The target is an ABC transporter substrate-binding protein from a Gammaproteobacteria bacterium, or possibly one domain of it.

Target sequence: MVSAQQLTAVETAELGVETLLETVVASKDFFLSDRDRYFTEVEDVLNTFVDFDEVANVVMNRYAVDATSEQKQRFAGILRNTLTRFYGASLVNYNDEELVFLPLNNENTAPRTDTVVAMELRGSDSNLRLQYQMFLNENDEWKLKNLSLAGINLGRQYFTQFSALMTQYNNDIDLVLDNWQ

Starting minibinder: MSLIEILKVIILQIAKLKDPFEQMSYQKMMIKVLEDPKAIKLFKENTEDPEEAFEFFYKEYLEEKEEEEQ

A model of the two together, with the target as the first chain:
């Protein structure tokens, strides 16, 4: 019998990213021969540790209170597709870079329900700092809701874009979503 | 070109753009480039500087966008 095990934020991020890289390595031939299958396999892994509903809330920021549940679900789907495509296509270029998990804080300073997991992707001549913003959901599962790459907070950057579209379309969220990217 | 170089160039180039609408255009263009094996191959074969290669494709994308608007 295998018992269910609660993972920490670090364990969740580690398992998620390692599974993602393993999936890319195993599926990379499909990027050329069956692109939809490749992206489906990448998306399935992302769904195990990314909460795209909460990613949508982070990006919408102060506008989230103005959105209906249907609009939030629609945006979460848009973000899932876009992020799967971008990172899936980028990760085809993964080769022999080493993932190193970095200590950022100790148990005494981390919030119980929201924390950052830091990693560094190390190559021969350069490194890339990644920070995963993790939160504990209503089912007591750690999930990813935001990412920083090279010191750039991607959720905040997307919010700036979302806000610009809200201004352009007079706060009409459906038009913003129609014109997202 | 390595994964690290690709992600750094894209993320830092997007962050340099002050106009959110230009940021969105660059993001759309970069997905197209990353998904096109010919574009990635051409990038790797014709440049030793990843930033210059990505600037080249972004400039070409802007020219296509201007043609569509006419």
């Amino acid at each position: 019998m295998v018992s269910a095990q609660q993972l920490t934020a670090v364990e969740t991020a580690e398992l998620g990213v390692e599974t993602l890289l393993e999936t890319v390595v195993a599926s990379k031939d499909f990027f050329l021969s069956d692109r939809d299958r490749y992206f489906t396999e990448v998306e399935d892994v992302l769904n195990t540790f990314v909460d795209f509903d909460e990613v949508a809330n982070v990006v919408m920021n102060r506008y989230a209170v103005d959105a209906t549940s249907e609009q939030k679900q629609r945006f979460a789907g848009i973000l899932r597709n876009t992020l799967t495509r971008f990172y899936g296509a980028s990760l085809v270029n993964y080769n022999d870079e080493e993932l190193v998990f970095l200590p950022l804080n100790n148990e005494n300073t981390a919030p119980r329900t929201d924390t950052v997991v830091a990693m560094e992707l190390r190559g021969s001549d350069s490194n890339l700092r990644l920070q995963y913003q993790m939160f504990l959901n209503e089912n007591d599962e750690w999930k990813l809701k935001n990412l920083s790459l090279a010191g750039i907070n991607l959720g905040r950057q997307y919010f700036t874009q979302f806000s610009a579209l809200m201004t352009q379309y007079n706060n009409d969220i459906d038009l913003v979503l129609d014109n997202w990217q | 070109m390595s994964l690290i170089e690709i992600l750094k160039v894209i993320i830092l180039q997007i962050a340099k753009l002050k106009d959110p609408f230009e940021q969105m255009s660059y993001q759309k263009m970069m997905i197209k480039v990353l998904e096109d094996p010919k574009a990635i191959k051409l990038f790797k074969e014709n440049t030793e500087d990843p930033e210059e290669a990505f600037e080249f494709f972004y400039k070409e994308y802007l020219e296509e966008k201007e043609e569509e608007e006419q």

All structures and effects on binding described here are predictions, not measurements.

## Design 1: Y58K

With Y58K, the binder is predicted to bind about as strongly as the starting design, which remains the template. Binder position 58 lies in helix 4, and neither tyrosine nor lysine keeps steady contact with the target there. Elsewhere, the binder's Met24 reaches target Trp180, while its Leu3 loses target Ser90, Leu91 and Leu121. Contacts can evidently shift this much without changing the outcome.

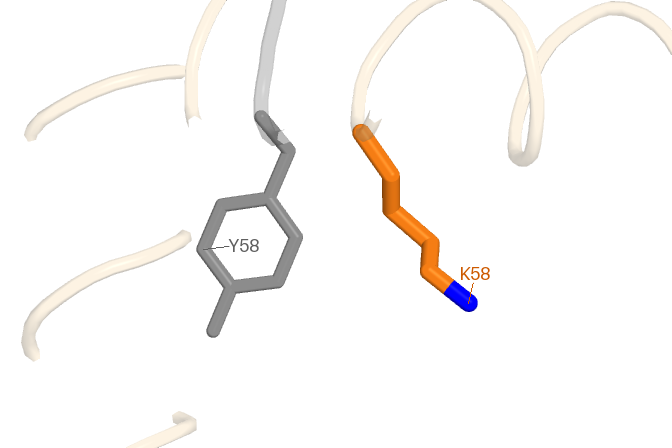
Y58K, with the old side chain in gray and the new in orange; target residues, blue in these close-ups, are too distant to appear here. These views use one predicted model apiece and draw its polar contacts as dashes; the description keeps to bonds found in a majority of the models.

## Design 2: F21W + E35S

F21W + E35S probably makes a worse binder, and the pair is dropped. In binder helix 2, Trp21 covers the same target residues as Phe21: Ala164, Leu165 and Gln168. Binder Ser35 keeps the backbone hydrogen bond to target Arg35 but loses the glutamate's packing against target Phe39. In binder helix 1, Leu7 and Ile11 lose target Phe86 and Leu154, respectively. Reduced packing may explain the decline, but either edit could be responsible.

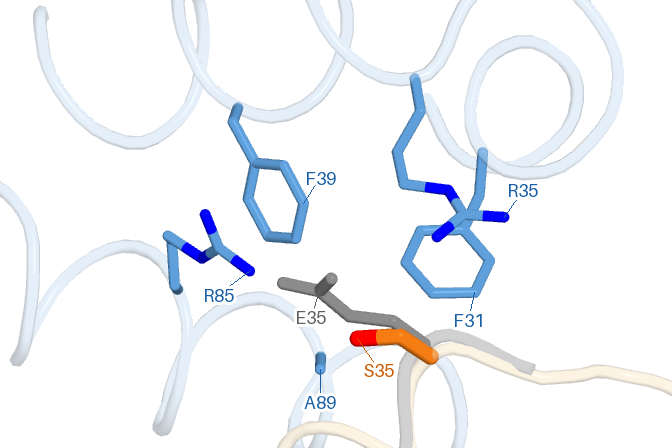
E35S beside target Phe31, Arg35, Phe39, Arg85 and Ala89.

## Design 3: P37F

Making P37F would probably compromise binding, so the template keeps its proline. This residue in binder helix 3 rests on target Leu32, as does the phenylalanine, so the contacts do not explain the loss. Proline restricts the backbone and often suits the start of a helix, a role that an aromatic ring may fail to fill.

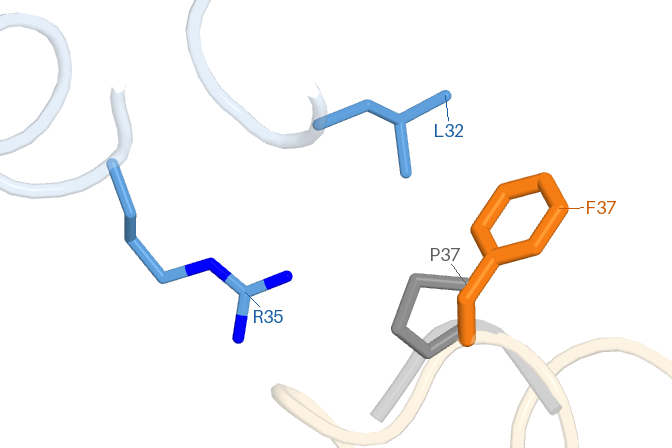
P37F near target Leu32 and Arg35.

## Design 4: Q27F

The predicted effect of Q27F is a severe impairment, and it is not kept. Gln27, in binder helix 2, hydrogen-bonds to target Gln161. Phenylalanine gives up that bond and lies against target Leu154, Gln157 and Tyr158, while the binder's Met24 and Met30 also gain packing. Binder Leu3 loses some partners, but the same loss was harmless in design 1.

The likely lesson is that extra hydrophobic contact cannot replace a well-placed polar partner. The ring may also be too bulky for the space.

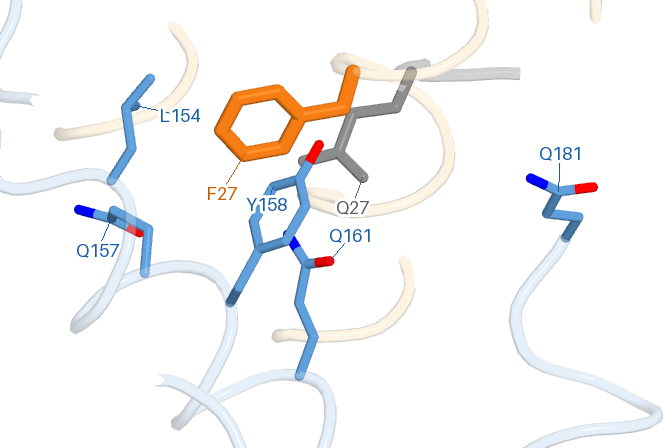
Q27F among target Leu154, Gln157, Tyr158, Gln161 and Gln181.

## Design 5: L3K + F21H

With L3K + F21H, the binder may well bind far less avidly, and the template stands. Leu3, in binder helix 1, nestles among target Ser90, Leu91, Asn93, Tyr94 and Leu121, whereas Lys3 finds no lasting contact. Binder His21 trades the phenylalanine's packing for a hydrogen bond to target Gln168.

The binder shifts on the target, and its Ile4, Ile6 and Ile10 each lose packing. Two hydrophobic contact residues have become polar at once, so the damage cannot be assigned to either alone.

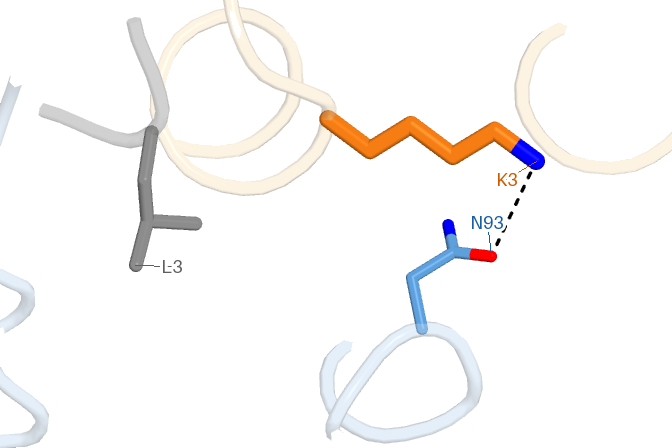
L3K near target Asn93, with the old binder laid onto the new pose.

## Design 6: Q13K + I40M

Predicted affinity improves after Q13K + I40M, and this design becomes the template. Position 13, in binder helix 1, has no steady target contact as glutamine or lysine. Position 40, in binder helix 3, only grazes target Asn93 as isoleucine or methionine. The contacts offer no explanation. The edits might help the binder's own helices form or pack, but they are untested separately, and both are carried forward.

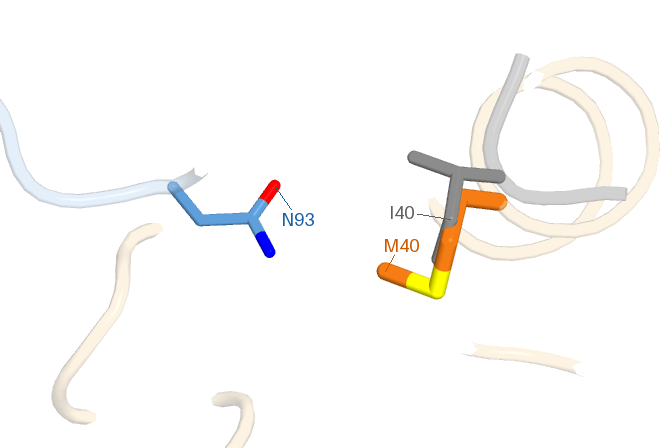
I40M near target Asn93.

## Design 7: L3K

Evaluated alone, L3K is predicted to bind more weakly than the new template and is set aside. Binder Lys3 hydrogen-bonds to the backbone of target Ala89 and Val92, but of the leucine's packing partners it retains only Ser90. The binder's Ser2 and Glu5 gain contacts with target Asp125 and Ser126, while its Ile6, Lys8 and Ile10 lose packing.

The new hydrogen bonds apparently do not repay the loss of a nonpolar side chain in this pocket. Polar groups already bond well with water, so pairing them at an interface often gains little.

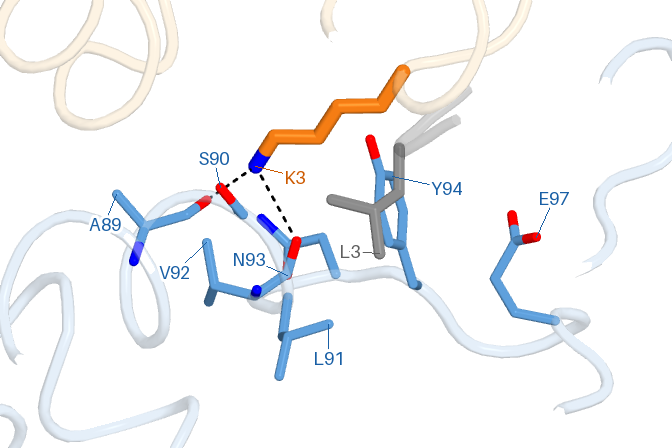
L3K beside target Ala89, Ser90, Leu91, Val92, Asn93, Tyr94 and Glu97.

## Design 8: L3F

L3F is probably a neutral change, and the template keeps Leu3. Binder Phe3 meets the same target residues as the leucine: Ser90, Leu91, Asn93, Tyr94 and Leu121. Elsewhere, binder Phe21 picks up target Leu165, and binder Leu12 loses target Ala150. Compared with lysine, this suggests that the pocket favors nonpolar character and allows some latitude in shape.

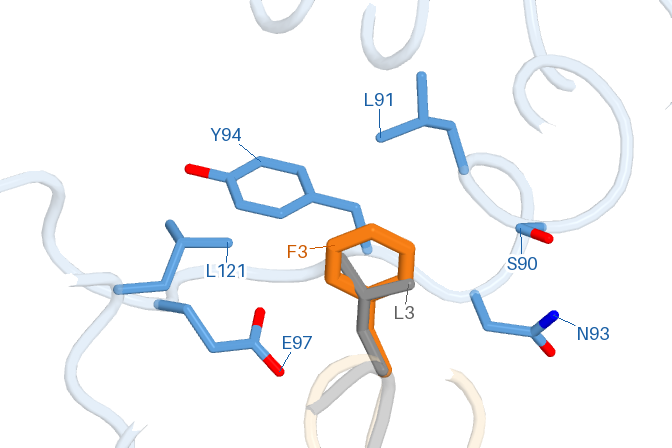
L3F among target Ser90, Leu91, Asn93, Tyr94, Glu97 and Leu121.

## Design 9: L12E + Q23N

If L12E + Q23N were made, binding would probably suffer, so neither edit is retained. Leu12, in binder helix 1, covers target Ala150 and Ile152, a nonpolar surface with which glutamate makes no steady contact. In binder helix 2, Gln23 hydrogen-bonds to target Gln161, but asparagine, one carbon shorter, only brushes it. Gains at the binder's Met24, Gln27 and Met30 do not appear to compensate. Each edit removes an interaction, and either could account for the result.

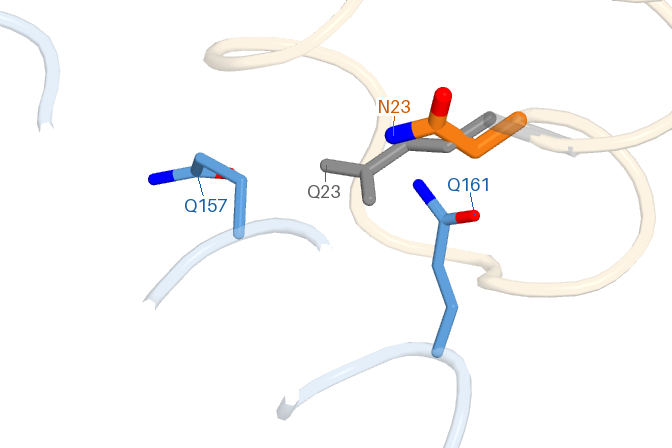
Q23N near target Gln157 and Gln161.

## Design 10: F21I

F21I is a probable improvement in binding, and it joins Q13K + I40M in the template. In the outgoing template, binder Phe21 lies against target Ala164 and Gln168. Ile21 instead packs against target Leu165. Nearby, binder Met24 reaches target Trp180, and binder Lys28 gains a hydrogen bond to the backbone of target Asn179.

The smaller, branched side chain may let helix 2 settle more snugly while pairing one aliphatic surface with another. The Trp180 contact is unlikely to be the whole reason, since it also appears in designs 1, 4 and 9.

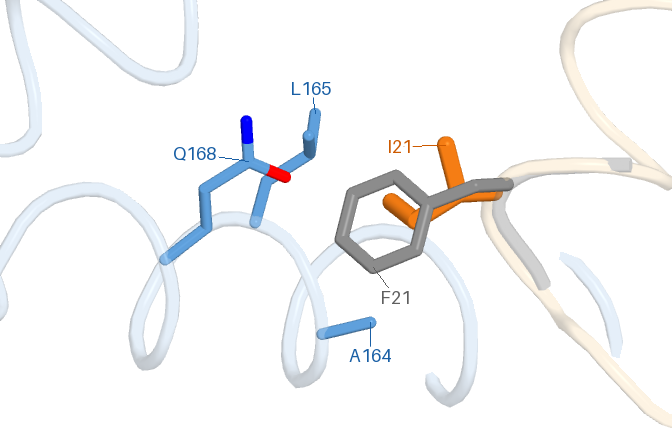
F21I beside target Ala164, Leu165 and Gln168.

## Design 11: L3F

With L3F on the updated template, the binder may well bind just as before, and the edit is not adopted. Binder Leu3 now packs against target Ser90, Leu91, Asn93 and Tyr94, and its backbone hydrogen-bonds to target Glu97. Phe3 lacks that bond but extends the packing to target Glu97 and Leu121, while binder Leu34 gains target Ala89. As in design 8, the ring seems to fit without offering an advantage.

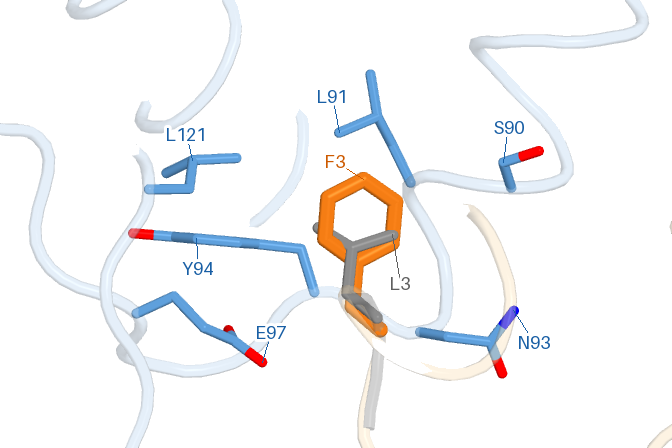
L3F on the Ile21 template, among target Ser90, Leu91, Asn93, Tyr94, Glu97 and Leu121.

## Design 12: L3F + I4V

Predicted affinity is essentially unchanged after L3F + I4V, and so is the template. Binder Phe3 packs as in design 11, this time keeping the backbone bond to target Glu97. Next to it, Val4 retains the isoleucine's contacts with target Glu97, Leu121, Ser126, Asn127 and Leu128, losing only Arg122. Binder Ile11 and Pro37 lose some packing, and Leu34 gains some. Valine preserves the branched, nonpolar shape, which seems sufficient, at least beside Phe3.

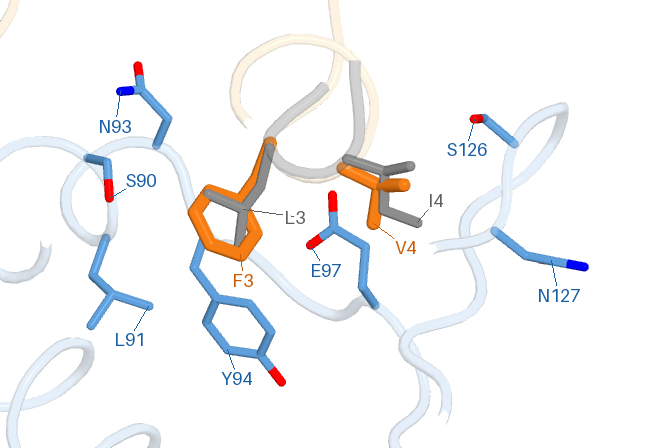
L3F + I4V near target Ser90, Leu91, Asn93, Tyr94, Glu97, Ser126 and Asn127.

## Design 13: L3F + M29R

L3F + M29R is predicted to bind more weakly than the template and is discarded. Binder Phe3 makes the same contacts as in design 11, where it is neutral alone, which points to M29R. Position 29, in binder helix 2, has no steady target contact before or after, but neighboring Lys28 loses its bond to the backbone of target Asn179. Arginine may disturb the binder's own packing or repel nearby lysines, affecting the interface indirectly.

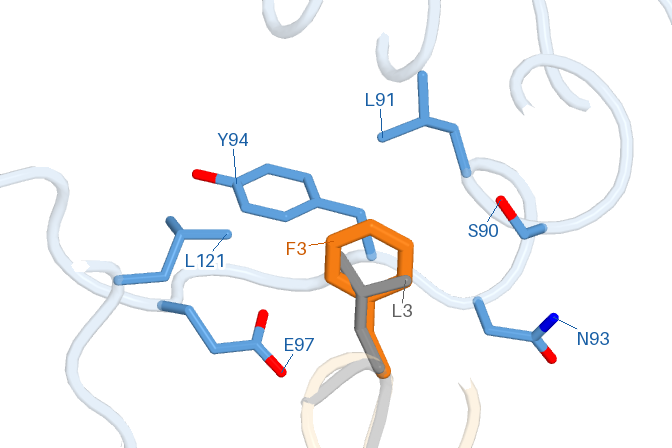
L3F, here paired with M29R, among target Ser90, Leu91, Asn93, Tyr94, Glu97 and Leu121.

## Design 14: L3R + I21R

L3R + I21R probably makes a much worse binder, and the template is retained. Binder Arg3 exchanges the leucine's contacts for a hydrogen bond to the backbone of target Ala89. Binder Arg21 leaves target Leu165 and hydrogen-bonds to target Gln168. The binder's Ser2 and Glu5 gain hydrogen bonds, while its Ile6, Leu7 and Ile10 lose packing.

This echoes design 5. Although the edits' separate effects are unknown, polar bonds again look like a poor exchange for nonpolar packing at these two sites.

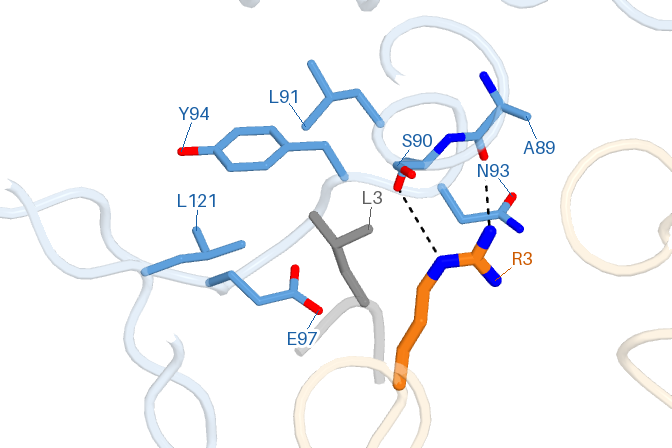
L3R beside target Ala89, Ser90, Leu91, Asn93, Tyr94, Glu97 and Leu121.

## Design 15: P20A + L34N

Making P20A + L34N would probably compromise binding severely, and both edits are rejected. In the template's helix 2, Pro20 rests on target Thr160, Gln161 and Ala164, and Leu34 on target Phe86. The edited binder cannot be placed on the target with confidence, so its contacts are unknown. Alanine lacks proline's rigidity and asparagine lacks leucine's nonpolar surface, so the pair may loosen both ends of the helix.

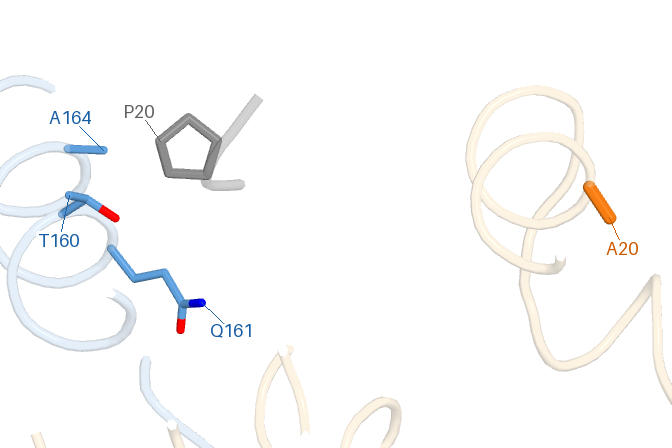
P20A near target Thr160, Gln161 and Ala164, with the variant laid onto the template's pose.

## Design 16: L3W

The predicted effect of L3W is an impairment, so Leu3 stays. Binder Trp3 packs against target Leu91, Asn93, Tyr94, Glu97 and Leu121 and hydrogen-bonds to Glu97, but loses Ser90. The binder's Ile4, Ile6 and Leu7 lose packing, while its Ser2 and Glu5 bond to target Asp125 and Ser126.

A similar rearrangement accompanies lysine in design 7 and arginine in design 14. Tryptophan may be too large to sit in the pocket without unsettling helix 1.

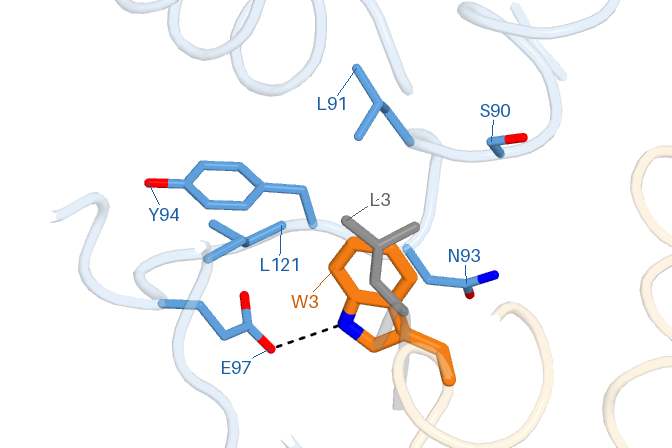
L3W among target Ser90, Leu91, Asn93, Tyr94, Glu97 and Leu121.

## What the target wants from a binder

The best design is design 10, which carries Q13K + F21I + I40M. It has a confidently modelled interface and is predicted to bind more strongly than the starting design.

Final sequence: MSLIEILKVIILKIAKLKDPIEQMSYQKMMIKVLEDPKAMKLFKENTEDPEEAFEFFYKEYLEEKEEEEQ

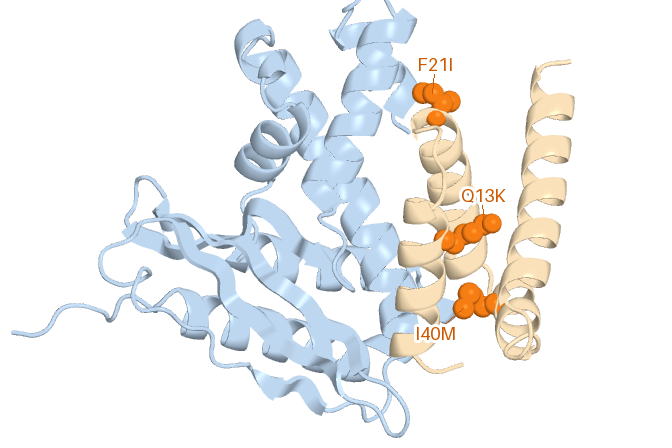
The final complex, with the target in pale blue, the binder in pale orange and the side chains changed by Q13K + F21I + I40M as orange spheres.

The predictions favor an interface carried mainly by binder helices 1 and 2. Helix 1 supplies a nonpolar face: position 3 suits leucine or phenylalanine beside target Leu91 and Tyr94, and position 4 suits isoleucine or, with Phe3, valine. Binder Leu7, Ile10, Ile11, Leu12 and Ala15 cover target Phe86, Leu128, Leu149, Ile152 and Leu154, though none is tested alone.

On helix 2, the predictions favor isoleucine at position 21 against target Leu165, and glutamine at 27 bonded to target Gln161. Binder Met24 and Ile31 add packing, and Lys28 bonds to the target's C-terminal backbone. The binder's Pro20, Gln23, Leu34 and Glu35 seem worth keeping, though the evidence comes from paired edits. Away from the main contacts, the predictions favor Pro37, Met29 and the Lys13 and Met40 pair.

They disfavor charge or tryptophan at binder position 3, phenylalanine at 27 or 37, and probably arginine at 29 and polar residues at 21. Added bulk or extra hydrogen bonds are not expected to help when they displace packing or polar pairing that already fits.